The target is a DUF6883 domain-containing protein from Cyanophyceae, possibly a single domain of the full protein.

Target sequence: MCGESRKHGSEWESGVVKPPSTPNNGNQAEISLQKLVGYCLNQEHSSGKHKARVFASVLGITTNNAEVLRELIQKAAIEGEVIQQDITDFGQQFKVDWTVPNTAGIELRTIWEITLTNSNPRLISAFLKL

The binder was an antibody Fv, with starting sequences: VH: EVQLQESGPGLVQPSQSLSITCTVSGFSLTSAPIHWVRQSPGKGLEWLGVIYLLGITNYNAAFISRLSISKDNSKSQVFFKMNSLQTNDTAIYFCVRSPIKFMSLDYWGQGTLVTVSA VL: DVLMTQTPLSLPVSLGDQASISCRSSQTLLDSDGDNFLEWYLQKPGQSPKLLIYKASNRFSGVPDRFSGSGSGTDFTLKISRVEAADLGVYYCFQNYNLPYTFGGGTKLEIK

Predicted starting complex, target first:
Amino acid sequence: MCGESRKHGSEWESGVVKPPSTPNNGNQAEISLQKLVGYCLNQEHSSGKHKARVFASVLGITTNNAEVLRELIQKAAIEGEVIQQDITDFGQQFKVDWTVPNTAGIELRTIWEITLTNSNPRLISAFLKL
Amino acid sequence: EVQLQESGPGLVQPSQSLSITCTVSGFSLTSAPIHWVRQSPGKGLEWLGVIYLLGITNYNAAFISRLSISKDNSKSQVFFKMNSLQTNDTAIYFCVRSPIKFMSLDYWGQGTLVTVSA
Amino acid sequence: DVLMTQTPLSLPVSLGDQASISCRSSQTLLDSDGDNFLEWYLQKPGQSPKLLIYKASNRFSGVPDRFSGSGSGTDFTLKISRVEAADLGVYYCFQNYNLPYTFGGGTKLEIK
């Protein structure tokens, strides 16, 4: 009963929804503090400023306490649900959604990259879905 | 029906500490930040600080050395403590909700008067 | 800290008059998207302040359309097209762009 259902070729299959999964190698996720300070929490960033301002207004997270965000992202990398995967010229990108504990269901979305030469997820961006 | 209500000591002597409890209803402390604002004849309205959803705080720099804000989500309570009160700390103290995205002060408690007198 | 200066300090009116209140900030409140982080509050006697206008010009839910906010950057105006008795009290501007958030000194709207 068990073992064969996972090898069934119906994964490409018409209408079957793949179960949610957590990120591969999430415990070895690479989360650059410089990426957090320079982009994710940079309220003056040309493209990311609105998302950075949401971190500040909702959670009180700014460049001054970026380590708090790094801890949340690390938990998201381990426990979060992979909701989308895309193949790129440089490897694979995927999106992870994670419900921030002790909030009324606020989701943290993180975007990750795995390259042909590095199987550890590297953080590209992070923001709160409101 | 969103409500906030402050409960404080009324009268405090100079150099003592002030403790005020804000009890909220109609929303969860996991869904909105809570600010503290005071109103005095000498300084008008002053923003004192905020506690965010996860318990992170930001304080007005003028008060940071003597102000502490904390909360208990399960009790729907926010706790305000200010040390080393002087007579110019006499004011009405408010707890105030902001919506998640727009840091507007959309619901205010009725305020509690704190008088600092020898 | 951002200094918020309101004028006038007291504004005597007759019911039905138009009223105009000015707020000037020591720093721009305009962000890179064109939003102004300036708000207006009314405090009626014996009550807590109530939000009227957010982002300089948007009326909060339930606020009558005789209240209008305008301005950008460092100069802002609140207008009341026809003052009613319920509009009497102290008006405050407030900036929520830079910490610490700061209030103006207030403008008392009162009967002549």

Binder residues carry the prefix H: or L: for the heavy or light chain and are numbered sequentially along each, while unprefixed residues belong to the target. The site centred on a helical stretch of the target, R53 to L59, and nearby loops. The starting heavy chain covered S57 to I61 and the loop from V100 to A104, while light-chain aspartates paired with K49 and R53.

All structures and binding changes here were computed, and none was measured in the lab. Each round mutated the best design so far, called the parent.

## Round 1: H:Y52R and H:I100V

H:Y52 lay across S57, V58, L59 and G60, while H:I100 touched V58 and L130 and made a backbone hydrogen bond to S57. The double mutant was predicted to bind far more weakly and was dropped. It had no reliable pose, so its contacts were unknown. A charge on this largely nonpolar patch may have been costly, as may the shorter valine.

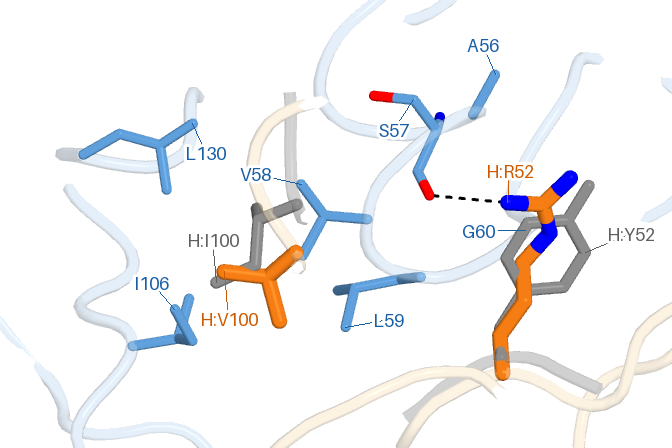
H:Y52R and H:I100V near target S57 to G60 and L130, with old side chains gray, new ones orange and target residues blue. The close-ups each come from a single predicted structure, whose polar contacts are dashed; the text counts only contacts that most of the models share.

## Round 2: H:T30L and H:S31I

H:T30 rested against N102 and T103 and bonded to A104 backbone to backbone, while H:S31 only grazed A104. Together the mutations were predicted to be harmful. The contacts stayed the same, so the extra hydrophobic bulk found no new partner, but the loss itself was unexplained.

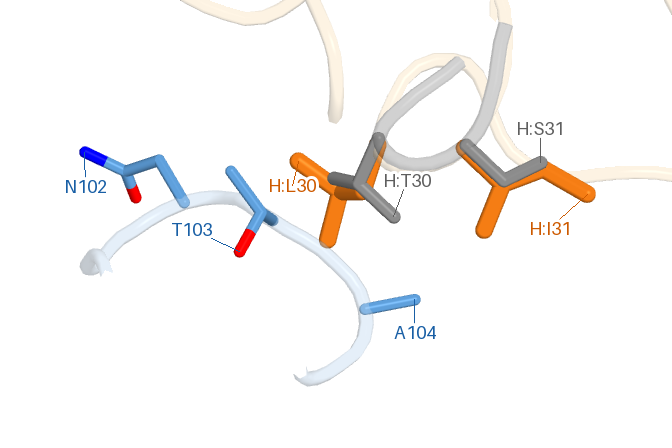
H:T30L and H:S31I beside target N102, T103 and A104.

## Round 3: H:F102T

H:F102, in CDR-H3, had no consistent contact with the target. Threonine there was predicted to stabilize the complex, and this variant became the parent. The new residue made no lasting contact either, so any benefit was presumably indirect, perhaps through the shape of the loop.

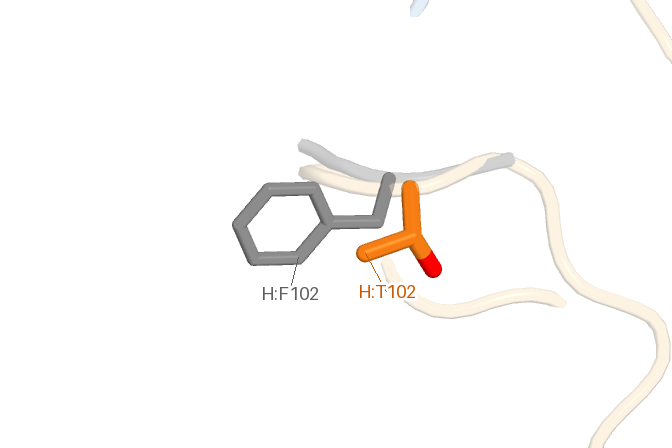
H:F102T, with no target residue near enough to draw.

## Round 4: H:K101Y

The neighbouring H:K101 also lacked a steady partner on the target. By the model, the tyrosine variant was less likely to bind, and it was set aside. Tyrosine did not engage the target, and the contacts offered no explanation.

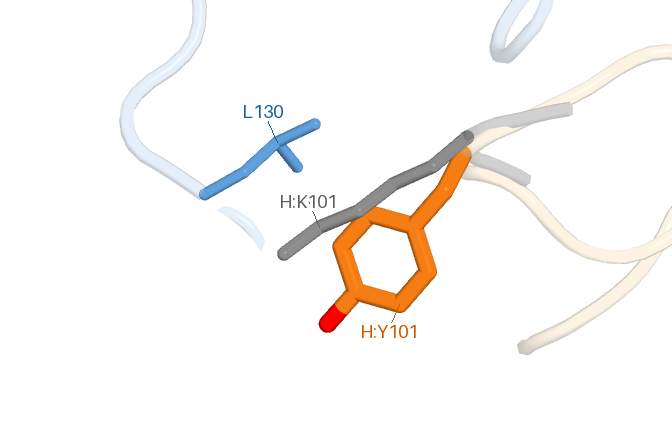
H:K101Y with target L130.

## Round 5: H:S98L and L:S32H

H:S98 had no regular target contact, whereas L:S32 hydrogen-bonded to K49 and R53. The pair was predicted to bind more tightly, and both mutations were carried forward.

L:H32 hydrogen-bonded to E44 and lay against E44 and K49, while H:L98 stayed clear of the target. Elsewhere, H:L53 gained V58 and H:I100 gained I106, although H:L54 lost N102 and H:I56 lost I61. Histidine is longer than serine and can both pack and donate a hydrogen bond, which may suit the acidic E44. Neither mutation was tested alone, however.

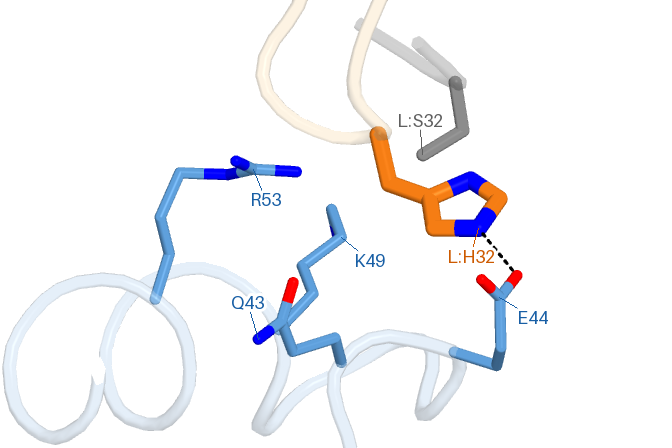
L:S32H among target Q43, E44, K49 and R53.

## Round 6: L:Y97F

L:Y97 leaned on R53 and also held it through a backbone hydrogen bond. Removing the hydroxyl was predicted to be harmless but no real gain, so the parent kept tyrosine. Phenylalanine preserved both interactions, and L:D33 picked up a bond to the backbone of target H50. The hydroxyl therefore seemed dispensable.

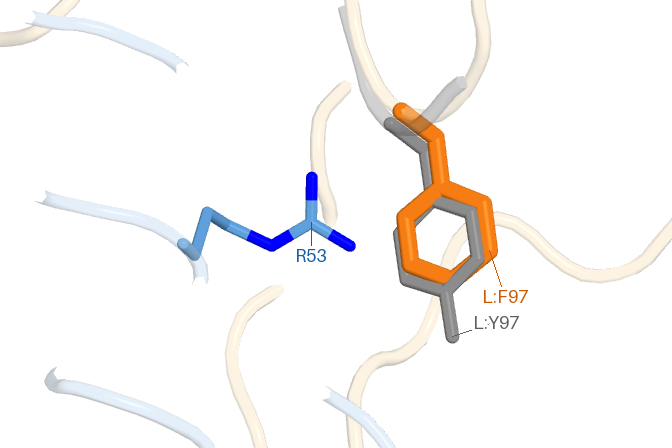
L:Y97F next to target R53.

## Round 7: H:L54Q and L:D33E

H:L54 sat against L59 and V100, and L:D33 touched K49 and H50, forming a salt bridge with the lysine. These mutations were predicted to destabilize the complex severely and were discarded.

H:Q54 kept V100 and bonded to the P101 backbone but lost L59. L:E33 exchanged the salt bridge for a hydrogen bond to H50. The new hydrogen bonds apparently could not make up for lost hydrophobic packing, lost charge pairing, or both.

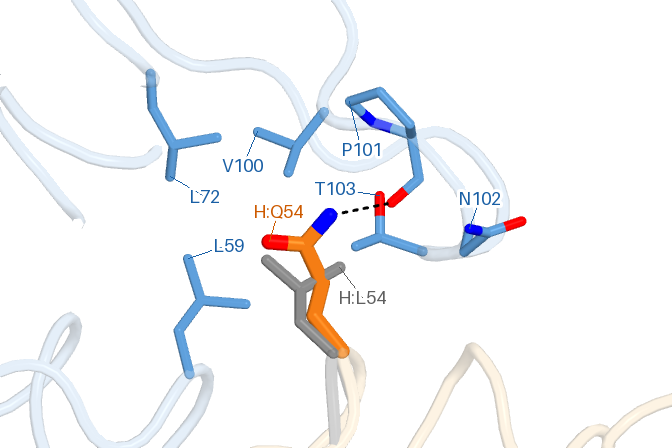
H:L54Q near target L59, L72 and V100 to T103.

## Round 8: H:Y52A

This mutation removed the ring that spanned S57 to G60. The variant was predicted to bind worse, and tyrosine stayed. Alanine reached only L59, and a new backbone bond between H:L53 and V58 did not compensate. As a single change, it gave direct evidence that the tyrosine side chain mattered, probably by covering a broad surface.

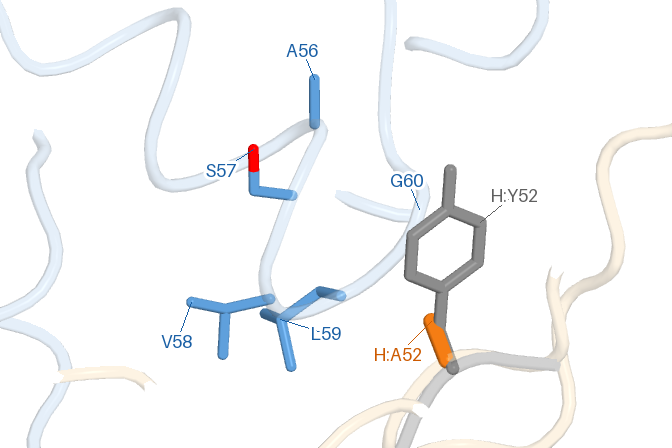
H:Y52A facing target A56 to G60.

## Round 9: H:I56N and L:Y97T

H:I56 covered G60, and L:Y97 held R53. By the model, the double mutant was much less likely to bind, and the parent stood.

H:N56 bonded to the L59 backbone instead of covering G60, and L:T97 scarcely reached R53. H:L54 also lost V100, despite gains for H:T30 at A104 and H:L53 at I106. Since phenylalanine had been tolerated at L:97, losing the ring against arginine was a plausible cause, but so was losing the isoleucine.

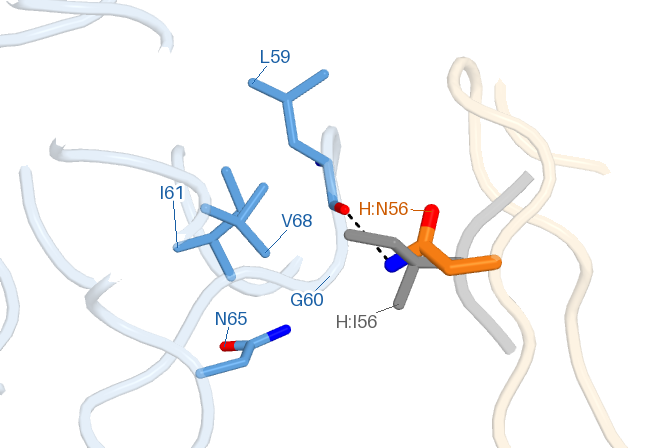
H:I56N near target L59, G60, I61, N65 and V68.

## Round 10: H:Y52P and H:I56P

Both original residues touched G60, with the tyrosine extending back to S57. The prolines were predicted to be very harmful and were not kept. The model could not place this variant with confidence. Proline restricts the backbone and lacks an amide hydrogen, so CDR-H2 may have been distorted as well as deprived of its ring.

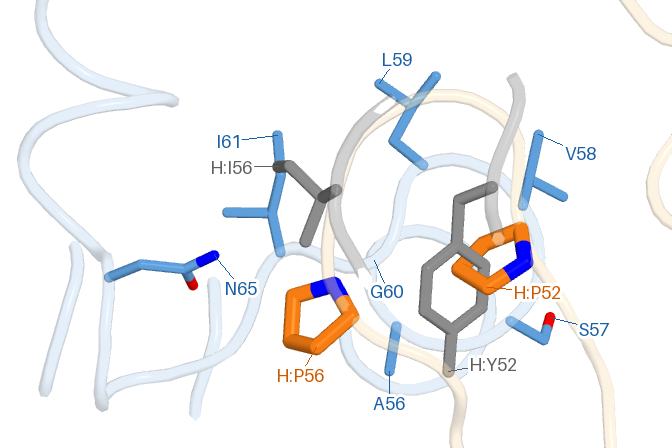
H:Y52P and H:I56P near target A56 to I61 and N65.

## Round 11: H:S31V and H:M103A

H:S31 brushed A104, while H:M103 nestled against V54 and S57. Much weaker binding was predicted, so the parent was retained. Valine made firmer contact with A104, but alanine lost hold of the target. Methionine's long, flexible side chain may have been needed to reach the helix.

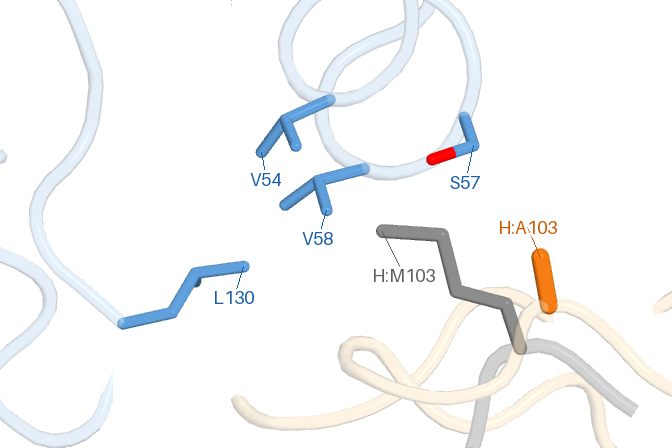
H:M103A near target V54, S57, V58 and L130.

## Round 12: H:S31Y and H:M103A

The same methionine was removed from V54 and S57, now with tyrosine replacing the serine beside A104. This variant was also predicted to bind worse than the parent, though less drastically, and was dropped. H:Y31 only skimmed A104, and H:A103 again made no steady contact.

The shared alanine was a likely culprit, although it was never tested alone. The difference between the two rounds suggested that H:31 mattered too, and that closer contact with A104 was no guarantee of benefit.

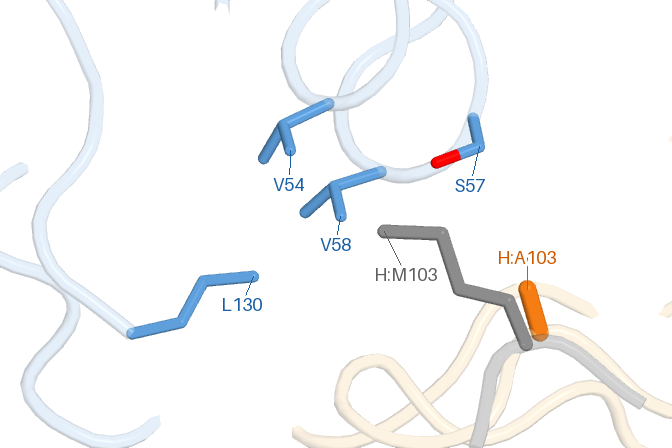
H:M103A with target V54, S57, V58 and L130.

## Round 13: H:Y52D and H:L53G

H:Y52 covered S57 to G60, and H:L53 touched V58 and T103. Replacing them was predicted to destabilize the complex greatly, and neither change was kept. No trustworthy pose emerged. Aspartate would bring a charge to a mostly nonpolar surface, while glycine would remove packing and loosen the loop.

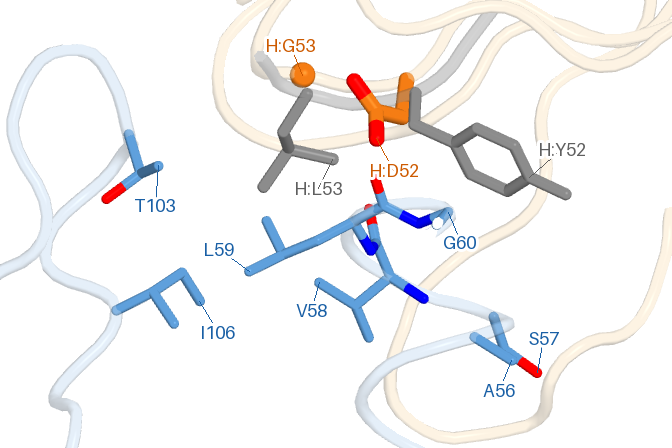
H:Y52D and H:L53G, overlaid on the parent's pose, near target A56 to G60, T103 and I106.

## Round 14: H:P99N and L:Y97F

H:P99 had no stable target contact, and L:Y97 still lay against R53. This combination was predicted to be helpful and became the new parent.

L:F97 kept the interactions with R53, and H:N99 did not engage the target. However, H:L98 now reached S57 and H:L53 formed a backbone bond with V58, while H:I100 lost L130. Because L:Y97F alone had been neutral on the same parent, H:P99N probably drove the gain, perhaps by letting CDR-H3 settle differently.

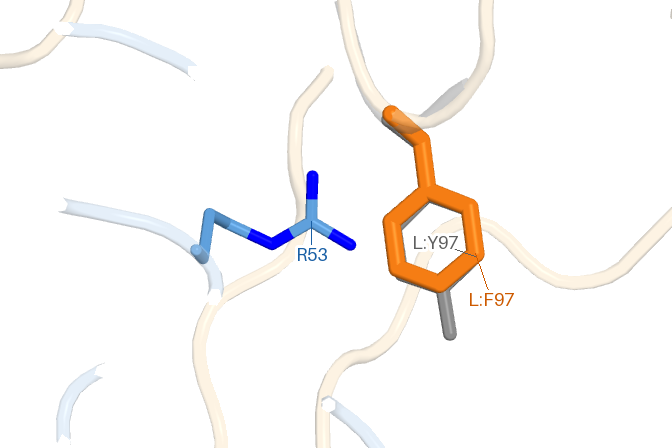
L:Y97F beside target R53.

## Round 15: H:Y52W and L:F37Y

H:Y52 lay over S57 to G60, and L:F37 pressed against R53. Although both replacements were aromatic, the variant was predicted to bind far worse and was discarded.

Each new ring kept its predecessor's partners, and L:H32 and L:D33 gained contact with K49 and H50, respectively. Yet H:P33 and H:L98 lost their contacts with V58 and S57, and the backbone bond from H:L53 to V58 vanished. Extra bulk at either position may have nudged the heavy chain away from the helix.

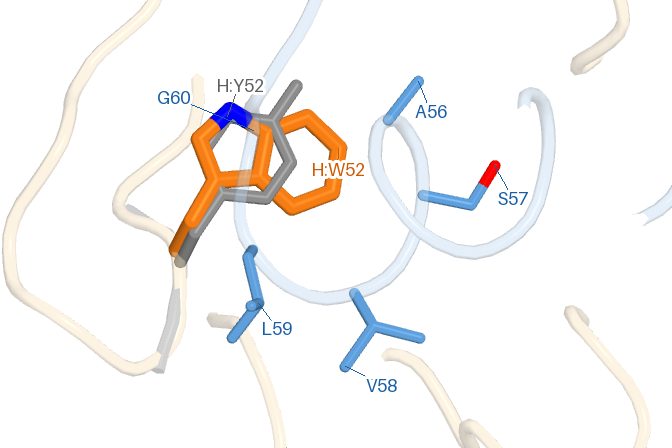
H:Y52W over target A56 to G60.

## Round 16: H:T30Y and H:L53N

H:T30 touched N102 and T103 and bonded to the A104 backbone. H:L53 sat among V58, L59, T103 and I106, with its backbone bonded to V58. The mutations were predicted to weaken binding, so the parent remained.

H:Y30 lay along N102 to A104 without the backbone bond, and H:N53 made only glancing contacts, though H:L54 gained T103. Polar asparagine probably filled this hydrophobic hollow poorly, but the lost bond at H:30 may also have counted.

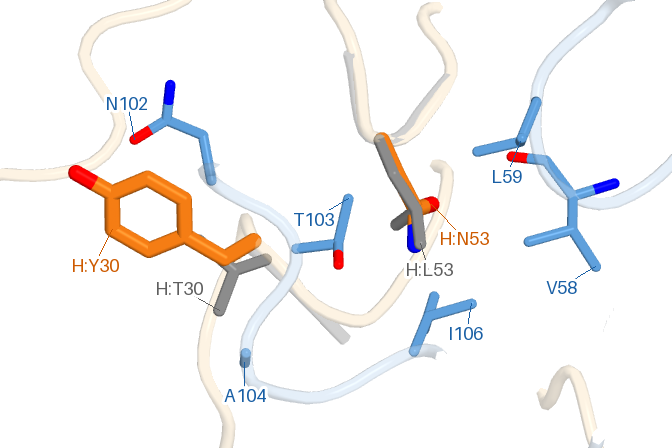
H:L53N and H:T30Y near target V58, L59, N102 to A104 and I106.

## The resulting design

The best design came from round 14 and carried H:S98L, H:P99N, H:F102T, L:S32H and L:Y97F. It was predicted to bind far better than the starting antibody, with a confidently modelled interface.

Final sequences: VH: EVQLQESGPGLVQPSQSLSITCTVSGFSLTSAPIHWVRQSPGKGLEWLGVIYLLGITNYNAAFISRLSISKDNSKSQVFFKMNSLQTNDTAIYFCVRLNIKTMSLDYWGQGTLVTVSA VL: DVLMTQTPLSLPVSLGDQASISCRSSQTLLDHDGDNFLEWYLQKPGQSPKLLIYKASNRFSGVPDRFSGSGSGTDFTLKISRVEAADLGVYYCFQNFNLPYTFGGGTKLEIK

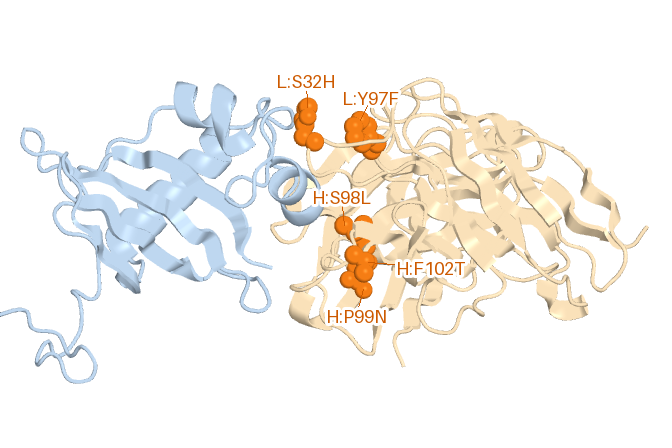
The whole final complex, with the target pale blue, the binder pale orange and side chains that differ from the start as orange spheres.

## What this target wants

The predictions favored a hydrophobic cover over S57 to G60 and the neighbouring V100 and I106. Tyrosine at H:52 was central, supported by aliphatic side chains at H:53, H:54, H:56 and H:100, and by methionine at H:103 reaching V54 and S57. Threonine at H:30 suited the loop around A104.

On the light chain, they favored aromatic rings at L:37 and L:97 against R53, aspartate at L:31 for the salt bridge, and histidine at L:32 near E44. In CDR-H3, the best combination had leucine at H:98 and small polar residues at H:99 and H:102, the latter two apparently acting indirectly.

The predictions argued against charges, prolines or polar replacements in the hydrophobic part of CDR-H2, against shortening H:M103, and against extra bulk at H:30, H:31, H:52 or H:101. Most of these warnings came from paired mutations, so they apply more firmly to the combinations than to any single position.